The starting design is a 77-residue minibinder that lays its strands against a largely β-stranded surface of Tip elongation aberrant protein 1 from Thelohanellus kitauei.

The target sequence, which may be a single domain of that protein, is: MTSLREFLIIYGGYENSICAECNELWAYNTISDVWKRYKTPIEIKDTPLSSSICSAGNIVYVFGGNSIDDDDYRQTNSVVSFDLNNNRWEILYPHTDDNDENTPPPMCSNLLFYHNGSLYVYGGYHGSCILNKMYKFCLKTSTWSLLSQKGDKPNFDCQLFGTAYDNK

The starting binder is: GKSYTVEVSLVLDPRGRVRPRANASVDAGAVVAELRILEQDAEIVTVRVRLFDLDLDEEEVTKTLVAEAILRMPRPH

A model of the two together, with the target as the first chain:
């Protein structure tokens, strides 16, 4: 049985910073018509702001965001998962300040989507700098790679607002 | 070709600033919407919407601009 039919994860912040200020995950059970709140464990940090979320199957993935305990613009590049079936949080990739060119820098307000066993991170902010790169996180190997980008290019002085995803 | 759908809306953040958002879909593959507020006044917000098709390969993404529109939308509140 898949938990997708019974649960909808509503995080109103695909494009909206209001949800990025919440340190809680909300799940709606479509059968029981009940909302349930899940708190973030201490190990995952205090309430990152402007994190991005997406889901695949019964797993919710979280990437990026700012720490609320620090005004020094501390951002994270951690990958975290939450399993709706067993209510378990897991750090899939810890935060690092020593990222190489294939690993995304700490960031917030990026786009995040799942496709074919990988997470994709696009755009966002590192500090005050707008990012325009796309990174792929392979969930099987827990490894980052930087994608080559071809074709049309967004305007580099535009902020990316929006979301999209259709997982096949 | 592919069939694309995009829904654009405006919301207010906690500080009262207007934020655009989009829900985009495609019947095959992946798509990303780029939104930019071009101008706004007390009554109208003008938003440029660009829609990019994403062709994802193992180490490469190919992005194709497939639609662009300029929307004049009522300011929320």
């Amino acid at each position: 049985m898949t938990s997708l039919r019974e649960f909808l994860i509503i995080y109103g912040g695909y494009e909206n910073s209001i949800c990025a200020e919440c340190n809680e995950l909300w799940a709606y059970n479509t059968i029981s018509d009940v909302w349930k709140r899940y708190k973030t464990p201490i190990e995952i940090k205090d309430t990152p702001l402007s994190s991005s979320i997406c889901s695949a199957g019964n797993i919710v993935y979280v990437f990026g965001g700012n720490s609320i305990d620090d005004d020094d613009y501390r951002q994270t590049n951690s990958v975290v998962s939450f399993d709706l079936n067993n209510n378990r949080w897991e750090i899939l990739y810890p935060h690092t300040d020593d990222n190489d060119e294939n690993t995304p820098p700490p960031m917030c307000s990026n786009l995040l989507f799942y496709h074919n066993g990988s997470l994709y991170v696009y755009g966002g902010y590192h500090g005050s700098c707008i990012l325009n790169k796309m990174y792929k996180f392979c969930l099987k190997t827990s490894t980052w790679s930087l994608l080559s980008q071809k074709g049309d290019k967004p305007n580099f002085d535009c902020q990316l607002f929006g979301t999209a995803y259709d997982n096949k | 070709g592919k069939s694309y759908t995009v829904e654009v809306s405006l919301v207010l953040d906690p500080r009262g600033r207007v934020r655009p958002r989009a829900n985009a879909s495609v019947d095959a593959g992946a798509v990303v919407a780029e939104l930019r507020i071009l101008e706004q006044d007390a009554e109208i917000v003008t938003v440029r919407v660009r829609l990019f098709d994403l062709d994802l390969d193992e180490e490469e993404v190919t992005k194709t601009l497939v639609a662009e529109a300029i929307l004049r939308m009522p300011r929320p509140h």

All structures here are computed, and every binding outcome is inferred from them rather than measured.

On binder strand 3, V32 meets target Y122, E34 lies against target C158 and L160, L35 covers target F161, and R36 forms a salt bridge with target D157. Strand 4 rests F52 on target D152, K153 and P154, and brings L54 and L56 to an aromatic patch around target F113. On strand 5, V61 and K63 pair their backbones with the target stretch from S148 to D152.

Each variant is built on the best design so far, called the reference, and compared with it. Substitutions are always in the binder, and residues numbered above 100 always belong to the target.

The E34K+L56V variant is predicted to reduce affinity greatly. In the reference, E34 contacts target C158 and L160, and L56 reaches F113, H115 and Y120. The variant has no reliable placement on the target, so the charge reversal, the shorter hydrophobic side chain or both could be responsible.

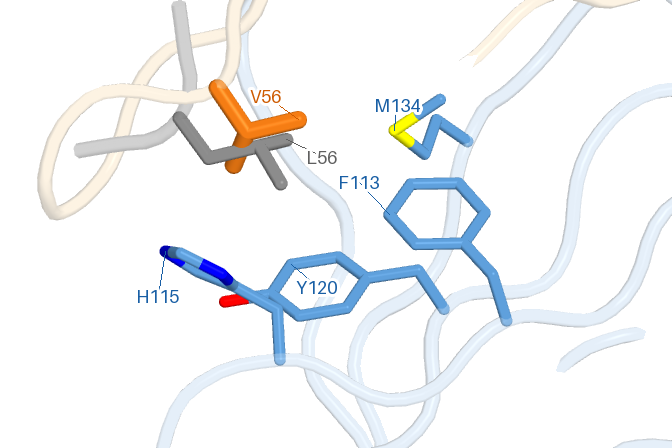
L56V is shown with the old side chain in gray, the new one in orange, and target F113, H115, Y120 and M134 in blue. Here and below, any dashes link polar atoms that lie close in one sampled model; some don't hold up in repeat predictions, and the text doesn't count them.

Bearing A28D, the binder is expected to bind with about unchanged strength. A28 sits in a loop without steady target contact, and aspartate only grazes target N167, probably too little to matter.

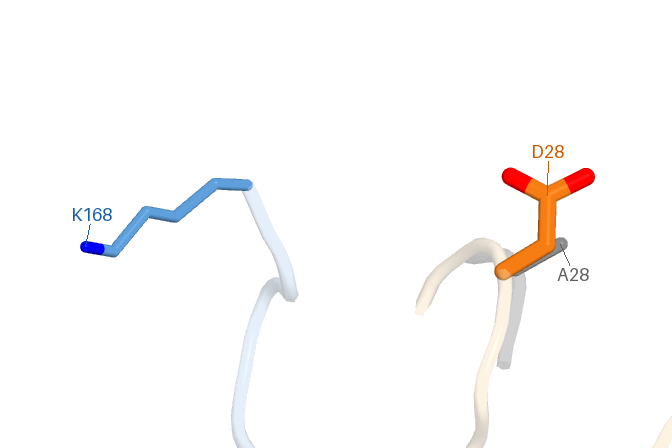
A28D is shown with target K168.

The model suggests that V32W+V61Q leaves affinity far lower than before. V32 normally meets target Y122, while V61 nestles among M134, L147 and Q149. No dependable complex emerges. Tryptophan may be too bulky for the first site, or glutamine too polar for the second.

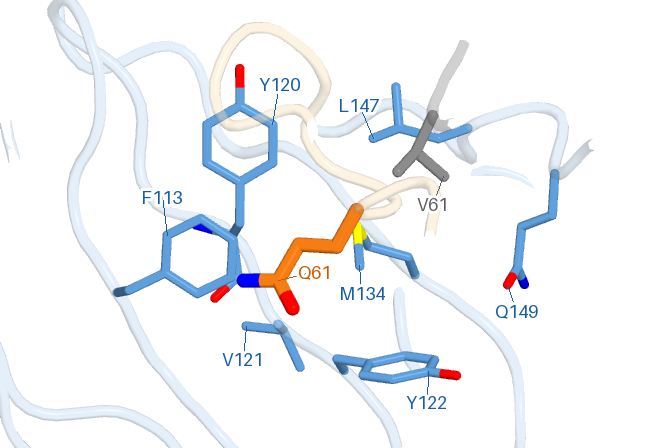
V61Q is overlaid on the reference pose, near target M134, L147 and Q149.

Computation places E59Y far below the reference. Loop residue E59 makes a backbone hydrogen bond with target S148, which tyrosine could in principle keep. Yet the variant finds no settled position, a result the contacts do not explain.

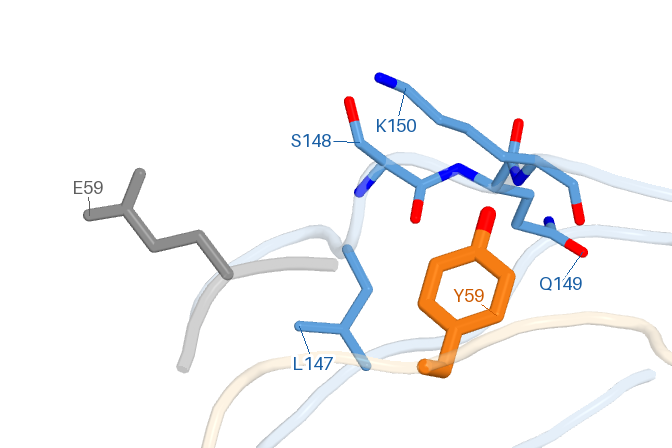
E59Y is overlaid on the reference pose, beside target L147, S148, Q149 and K150.

The L54R variant probably binds much less strongly, according to the prediction. L54 lies against the ring of target F113, and with arginine there the complex becomes uncertain. A likely reason is the cost of stripping water from a charged group at a nonpolar contact.

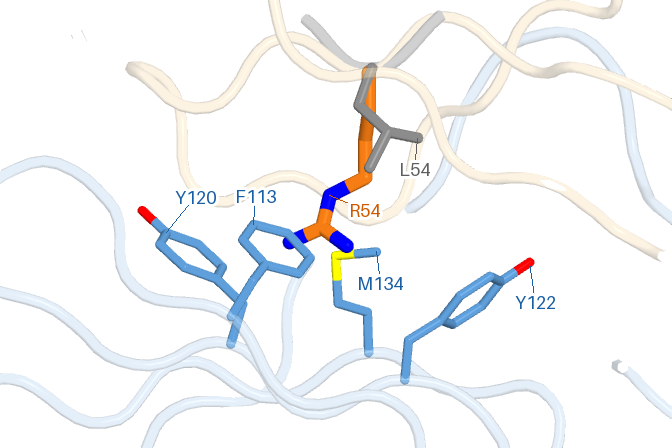
L54R is overlaid on the reference pose, with target F113, Y120, Y122 and M134.

In the modelled complex, L56R is a strongly affinity-reducing change. Leucine fits against target F113, H115 and Y120, whereas arginine yields no trustworthy arrangement. As at position 54, this patch appears to prefer an uncharged, hydrophobic partner.

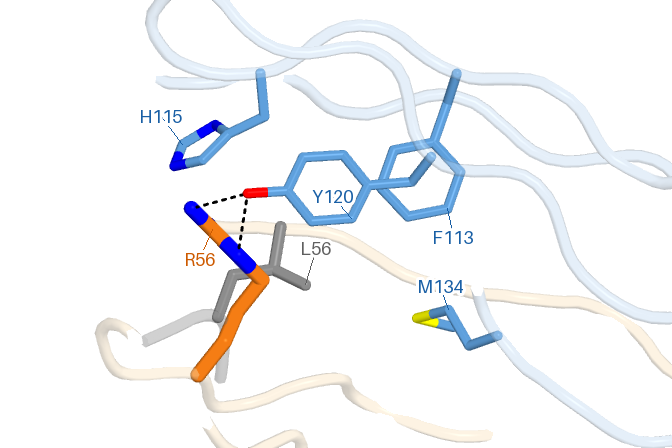
L56R is shown with target F113, H115, Y120 and M134.

Bearing A28W+K63E, the binder is predicted to bind much more strongly. W28 brushes target Y165, N167 and K168. E63 retains lysine's backbone pairing and hydrogen bonds to Y122 and Q149, while its packing moves from P154 to Y122 and K153. Binder L54 also gains contact with target Y122, and L56 with M134. Glutamate may suit a site flanked by target K150 and K153 better than another lysine does, but neither substitution can be credited alone. Both are carried into the new reference.

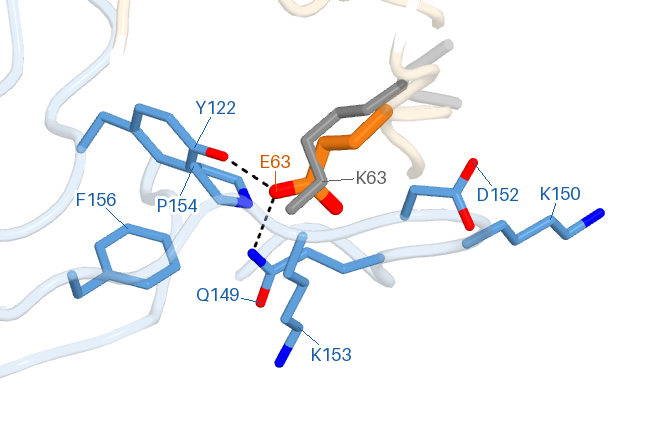
K63E is shown with target Y122, Q149, K150, D152 and K153.

The model suggests that R19Q leaves affinity about where it was. On strand 2, a glancing contact with target Q159 becomes a hydrogen bond. Binder A30 also gains contact with F113, while E63 stops leaning on Y122. These small changes may cancel, and R19 stays.

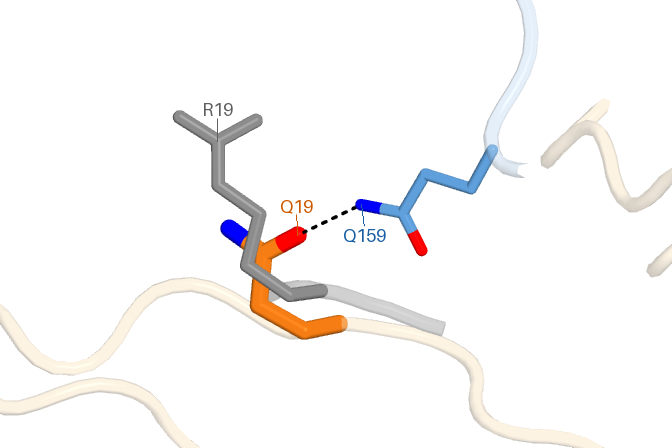
R19Q is shown beside target Q159.

Computation puts E63T roughly level with the reference. Threonine gives up the hydrogen bonds to target Y122 and Q149, but rests against D152 and keeps the backbone pairing with K150 and D152. Those side-chain bonds therefore seem dispensable, and any earlier benefit at this position may have come from removing lysine. The reference keeps E63.

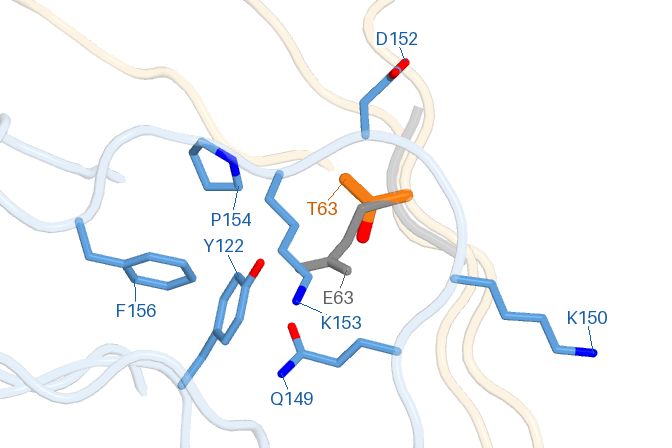
E63T is shown with target Y122, Q149, K150 and D152.

The E34A+L35P variant is expected to bind far less strongly. In the reference, E34 hydrogen-bonds to the backbone of target N155, while L35 pairs with the backbone of Q159 and covers F161. The variant cannot be placed with confidence. Alanine lacks the carboxylate and proline lacks a backbone NH, so either could loosen strand 3.

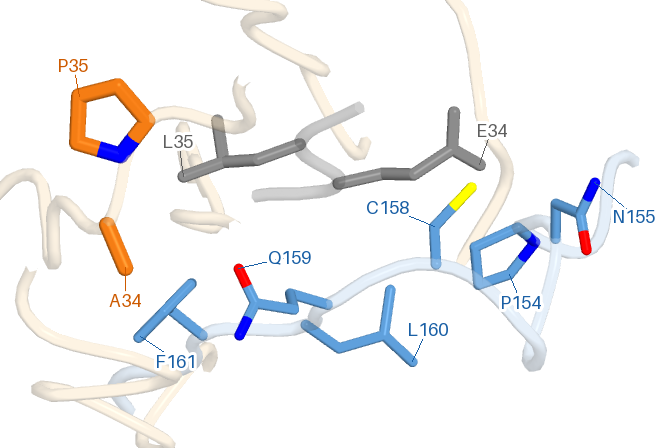
E34A+L35P is overlaid on the reference pose, near target N155, C158, Q159, L160 and F161.

A24P is predicted to be an affinity-enhancing change. Alanine on strand 2 only skims target T163. Proline sits against F161 and G162 and makes a backbone hydrogen bond to T163, while binder S25 gains a hydrogen bond to Y165. The ring plausibly adds nonpolar contact and holds the backbone in a useful shape. A24P joins A28W and K63E in the reference.

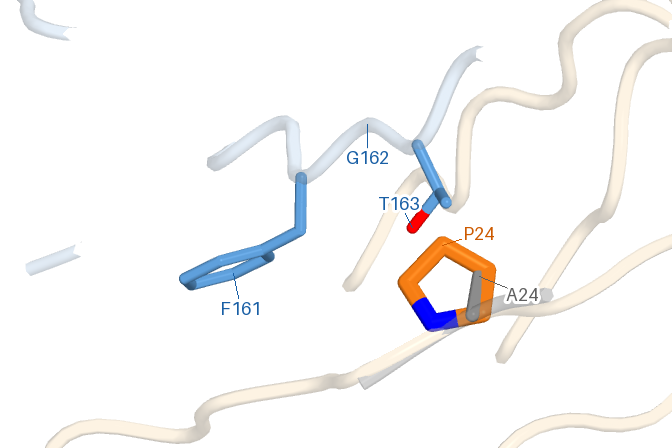
A24P is shown with target F161, G162 and T163.

Bearing V26H+A30G, the binder is modelled as binding much less strongly. Histidine loses valine's contact with target Y165, and glycine trades alanine's seat on A164 for faint contacts with T163 and Y165. The hydrogen bonds from binder S25 and G29 to Y165 also disappear. Lost packing or added flexibility may unsettle the turn between strands 2 and 3.

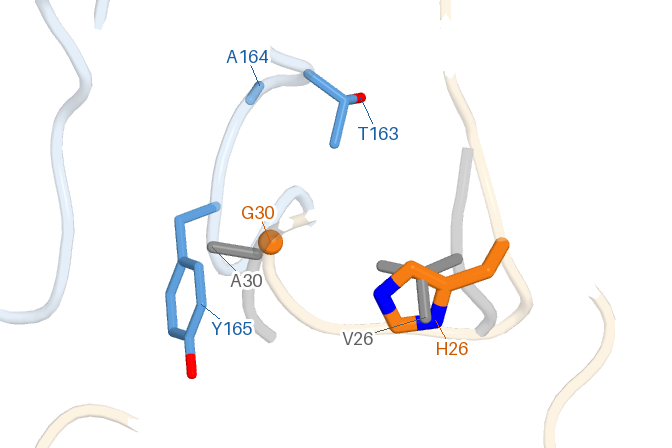
V26H+A30G is shown with target T163, A164 and Y165.

The model suggests that R19D+L56P leaves affinity far lower. D19 loses a marginal contact with target Q159, and P56 keeps Y120 but lets go of H115 and M134. Binder P24, S25 and W28 lose contacts too. Since position 19 tolerates glutamine, proline is the likelier cause, although the charge reversal may contribute.

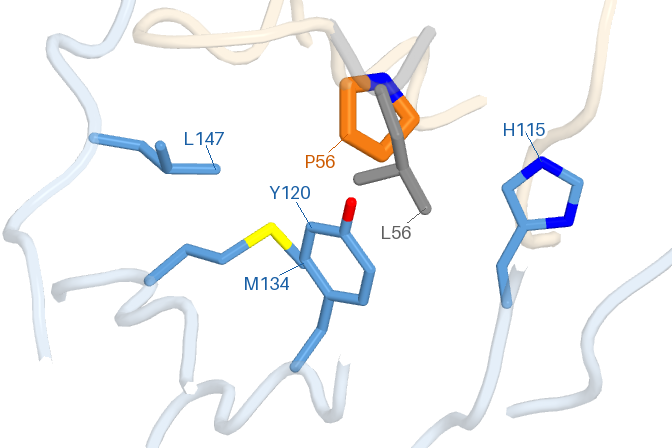
L56P is shown with target H115, Y120, M134 and L147.

Computation ranks R15D+L35F far below the reference. Loop residue R15 has no steady target contact, whereas L35 lies on F161, and the variant has no convincing bound arrangement. Phenylalanine may fit poorly where leucine sits, but an indirect effect of R15D remains possible.

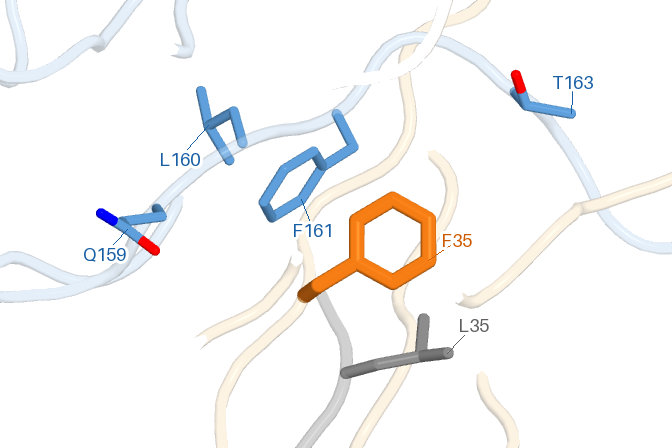
L35F is shown with target Q159, L160, F161 and T163.

The W28Y+G29W variant probably binds much less strongly, judging by the model. Y28 exchanges tryptophan's contact with target K168 for a light touch on Y165. W29 keeps its backbone bond to Y165 and reaches F113, H115, Y120 and M134, the patch that L54 and L56 occupy in the reference. The binder shifts, gaining some contacts but pulling R21, A22 and P24 off target F161. The added bulk seems to displace more than it contributes.

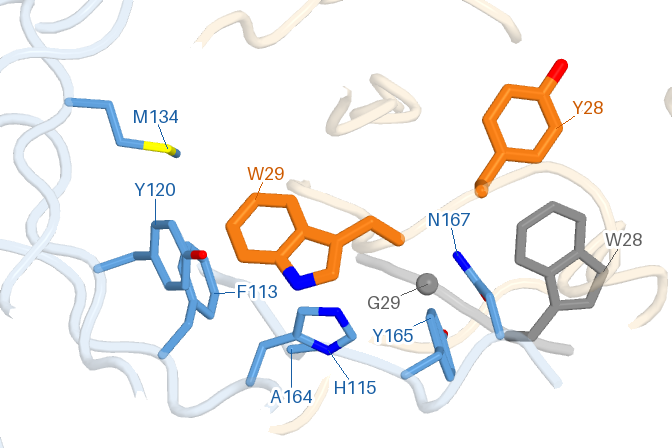
W28Y+G29W is shown with target F113, H115, Y120, M134 and Y165.

In the computed complex, L35A is a strongly affinity-reducing change. Alanine could still make leucine's backbone bond to target Q159, but offers little surface to F161, and no reliable pose results. This lone substitution points to the leucine side chain itself as important.

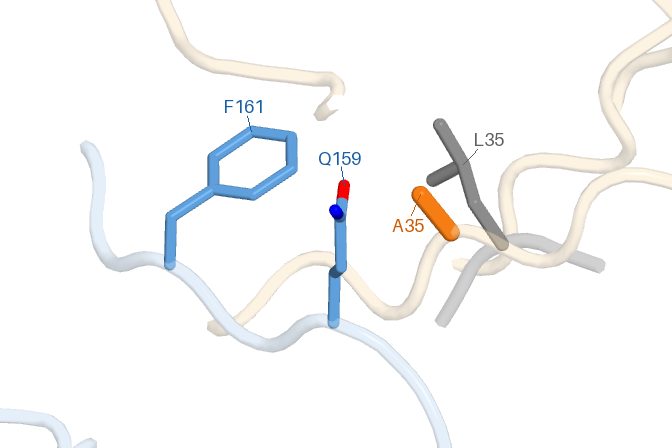
L35A is shown with target Q159 and F161.

Bearing A33N+F52L, the binder is predicted to bind far less strongly. A33 normally pairs with the backbone of target F161, and F52 spreads across D152, K153 and P154. The variant's placement is uncertain. Asparagine may weaken strand 3, or leucine may be unable to replace the broad aromatic face.

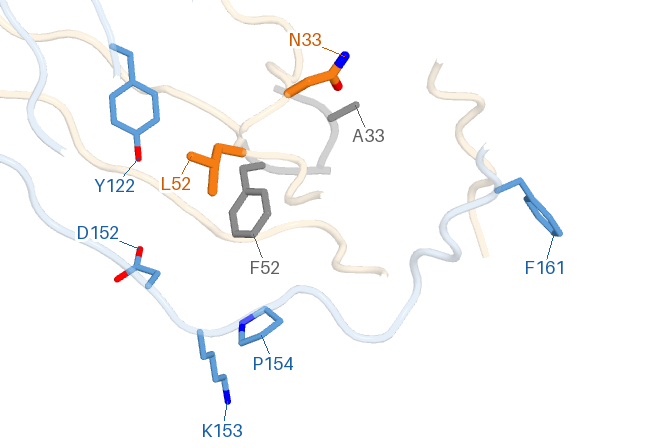
A33N+F52L is shown with target D152, K153, P154 and F161.

The model suggests that A33V+E63W leaves affinity lower than before. V33 keeps the backbone bond to target F161. W63 loses the hydrogen bond to Y122 but extends over M134, D152 and P154. Farther away, binder P24 loses its hydrogen bond to T163, and S25 and V26 part from Y165. These strand 2 losses may outweigh the new packing, though which substitution causes them is unclear.

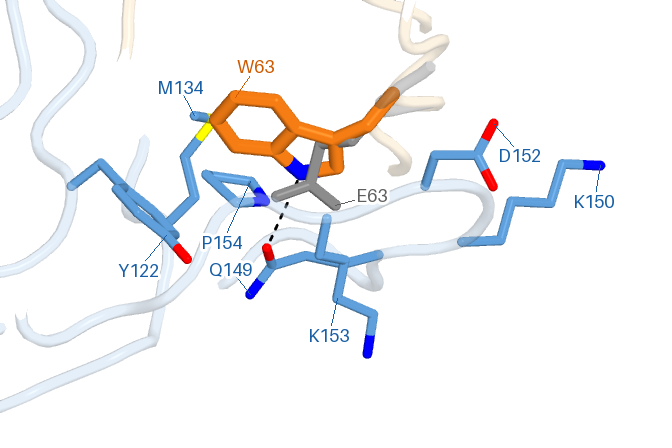
E63W is shown with target Y122, M134, Q149, D152, K153 and P154.

The best design overall is A24P+A28W+K63E, which has a confidently modelled interface and is predicted to bind far better than the starting design.

Its sequence is: GKSYTVEVSLVLDPRGRVRPRANPSVDWGAVVAELRILEQDAEIVTVRVRLFDLDLDEEEVTETLVAEAILRMPRPH

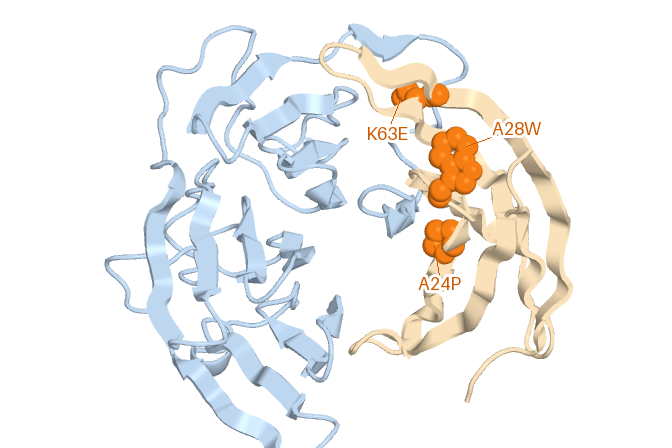
The whole final complex is shown with the target in pale blue, the binder in pale orange, and the side chains from A24P+A28W+K63E as orange spheres.

The predictions favor a binder that pairs its backbone with two stretches of this target. Binder G29, V31, A33 and L35 follow target Q159 to Y165, while E59, V61 and E63 follow S148 to D152. Around that framework they favor closely fitting hydrophobic side chains, most clearly leucine at 35 against target F161 and at 54 and 56 against the aromatic patch. V26, A30, V32, E34, F52 and V61 also look worth keeping, though the evidence comes from paired substitutions. Proline is favored at 24, as is tryptophan at 28 together with glutamate at 63, where threonine does about as well.

The predictions argue against arginine at 54 or 56, alanine at 35 and tyrosine at 59. Less directly, they argue against proline at 35 or 56, bulk at 29, and changes that draw strand 2 away from target F161 and Y165, even when new contacts form elsewhere.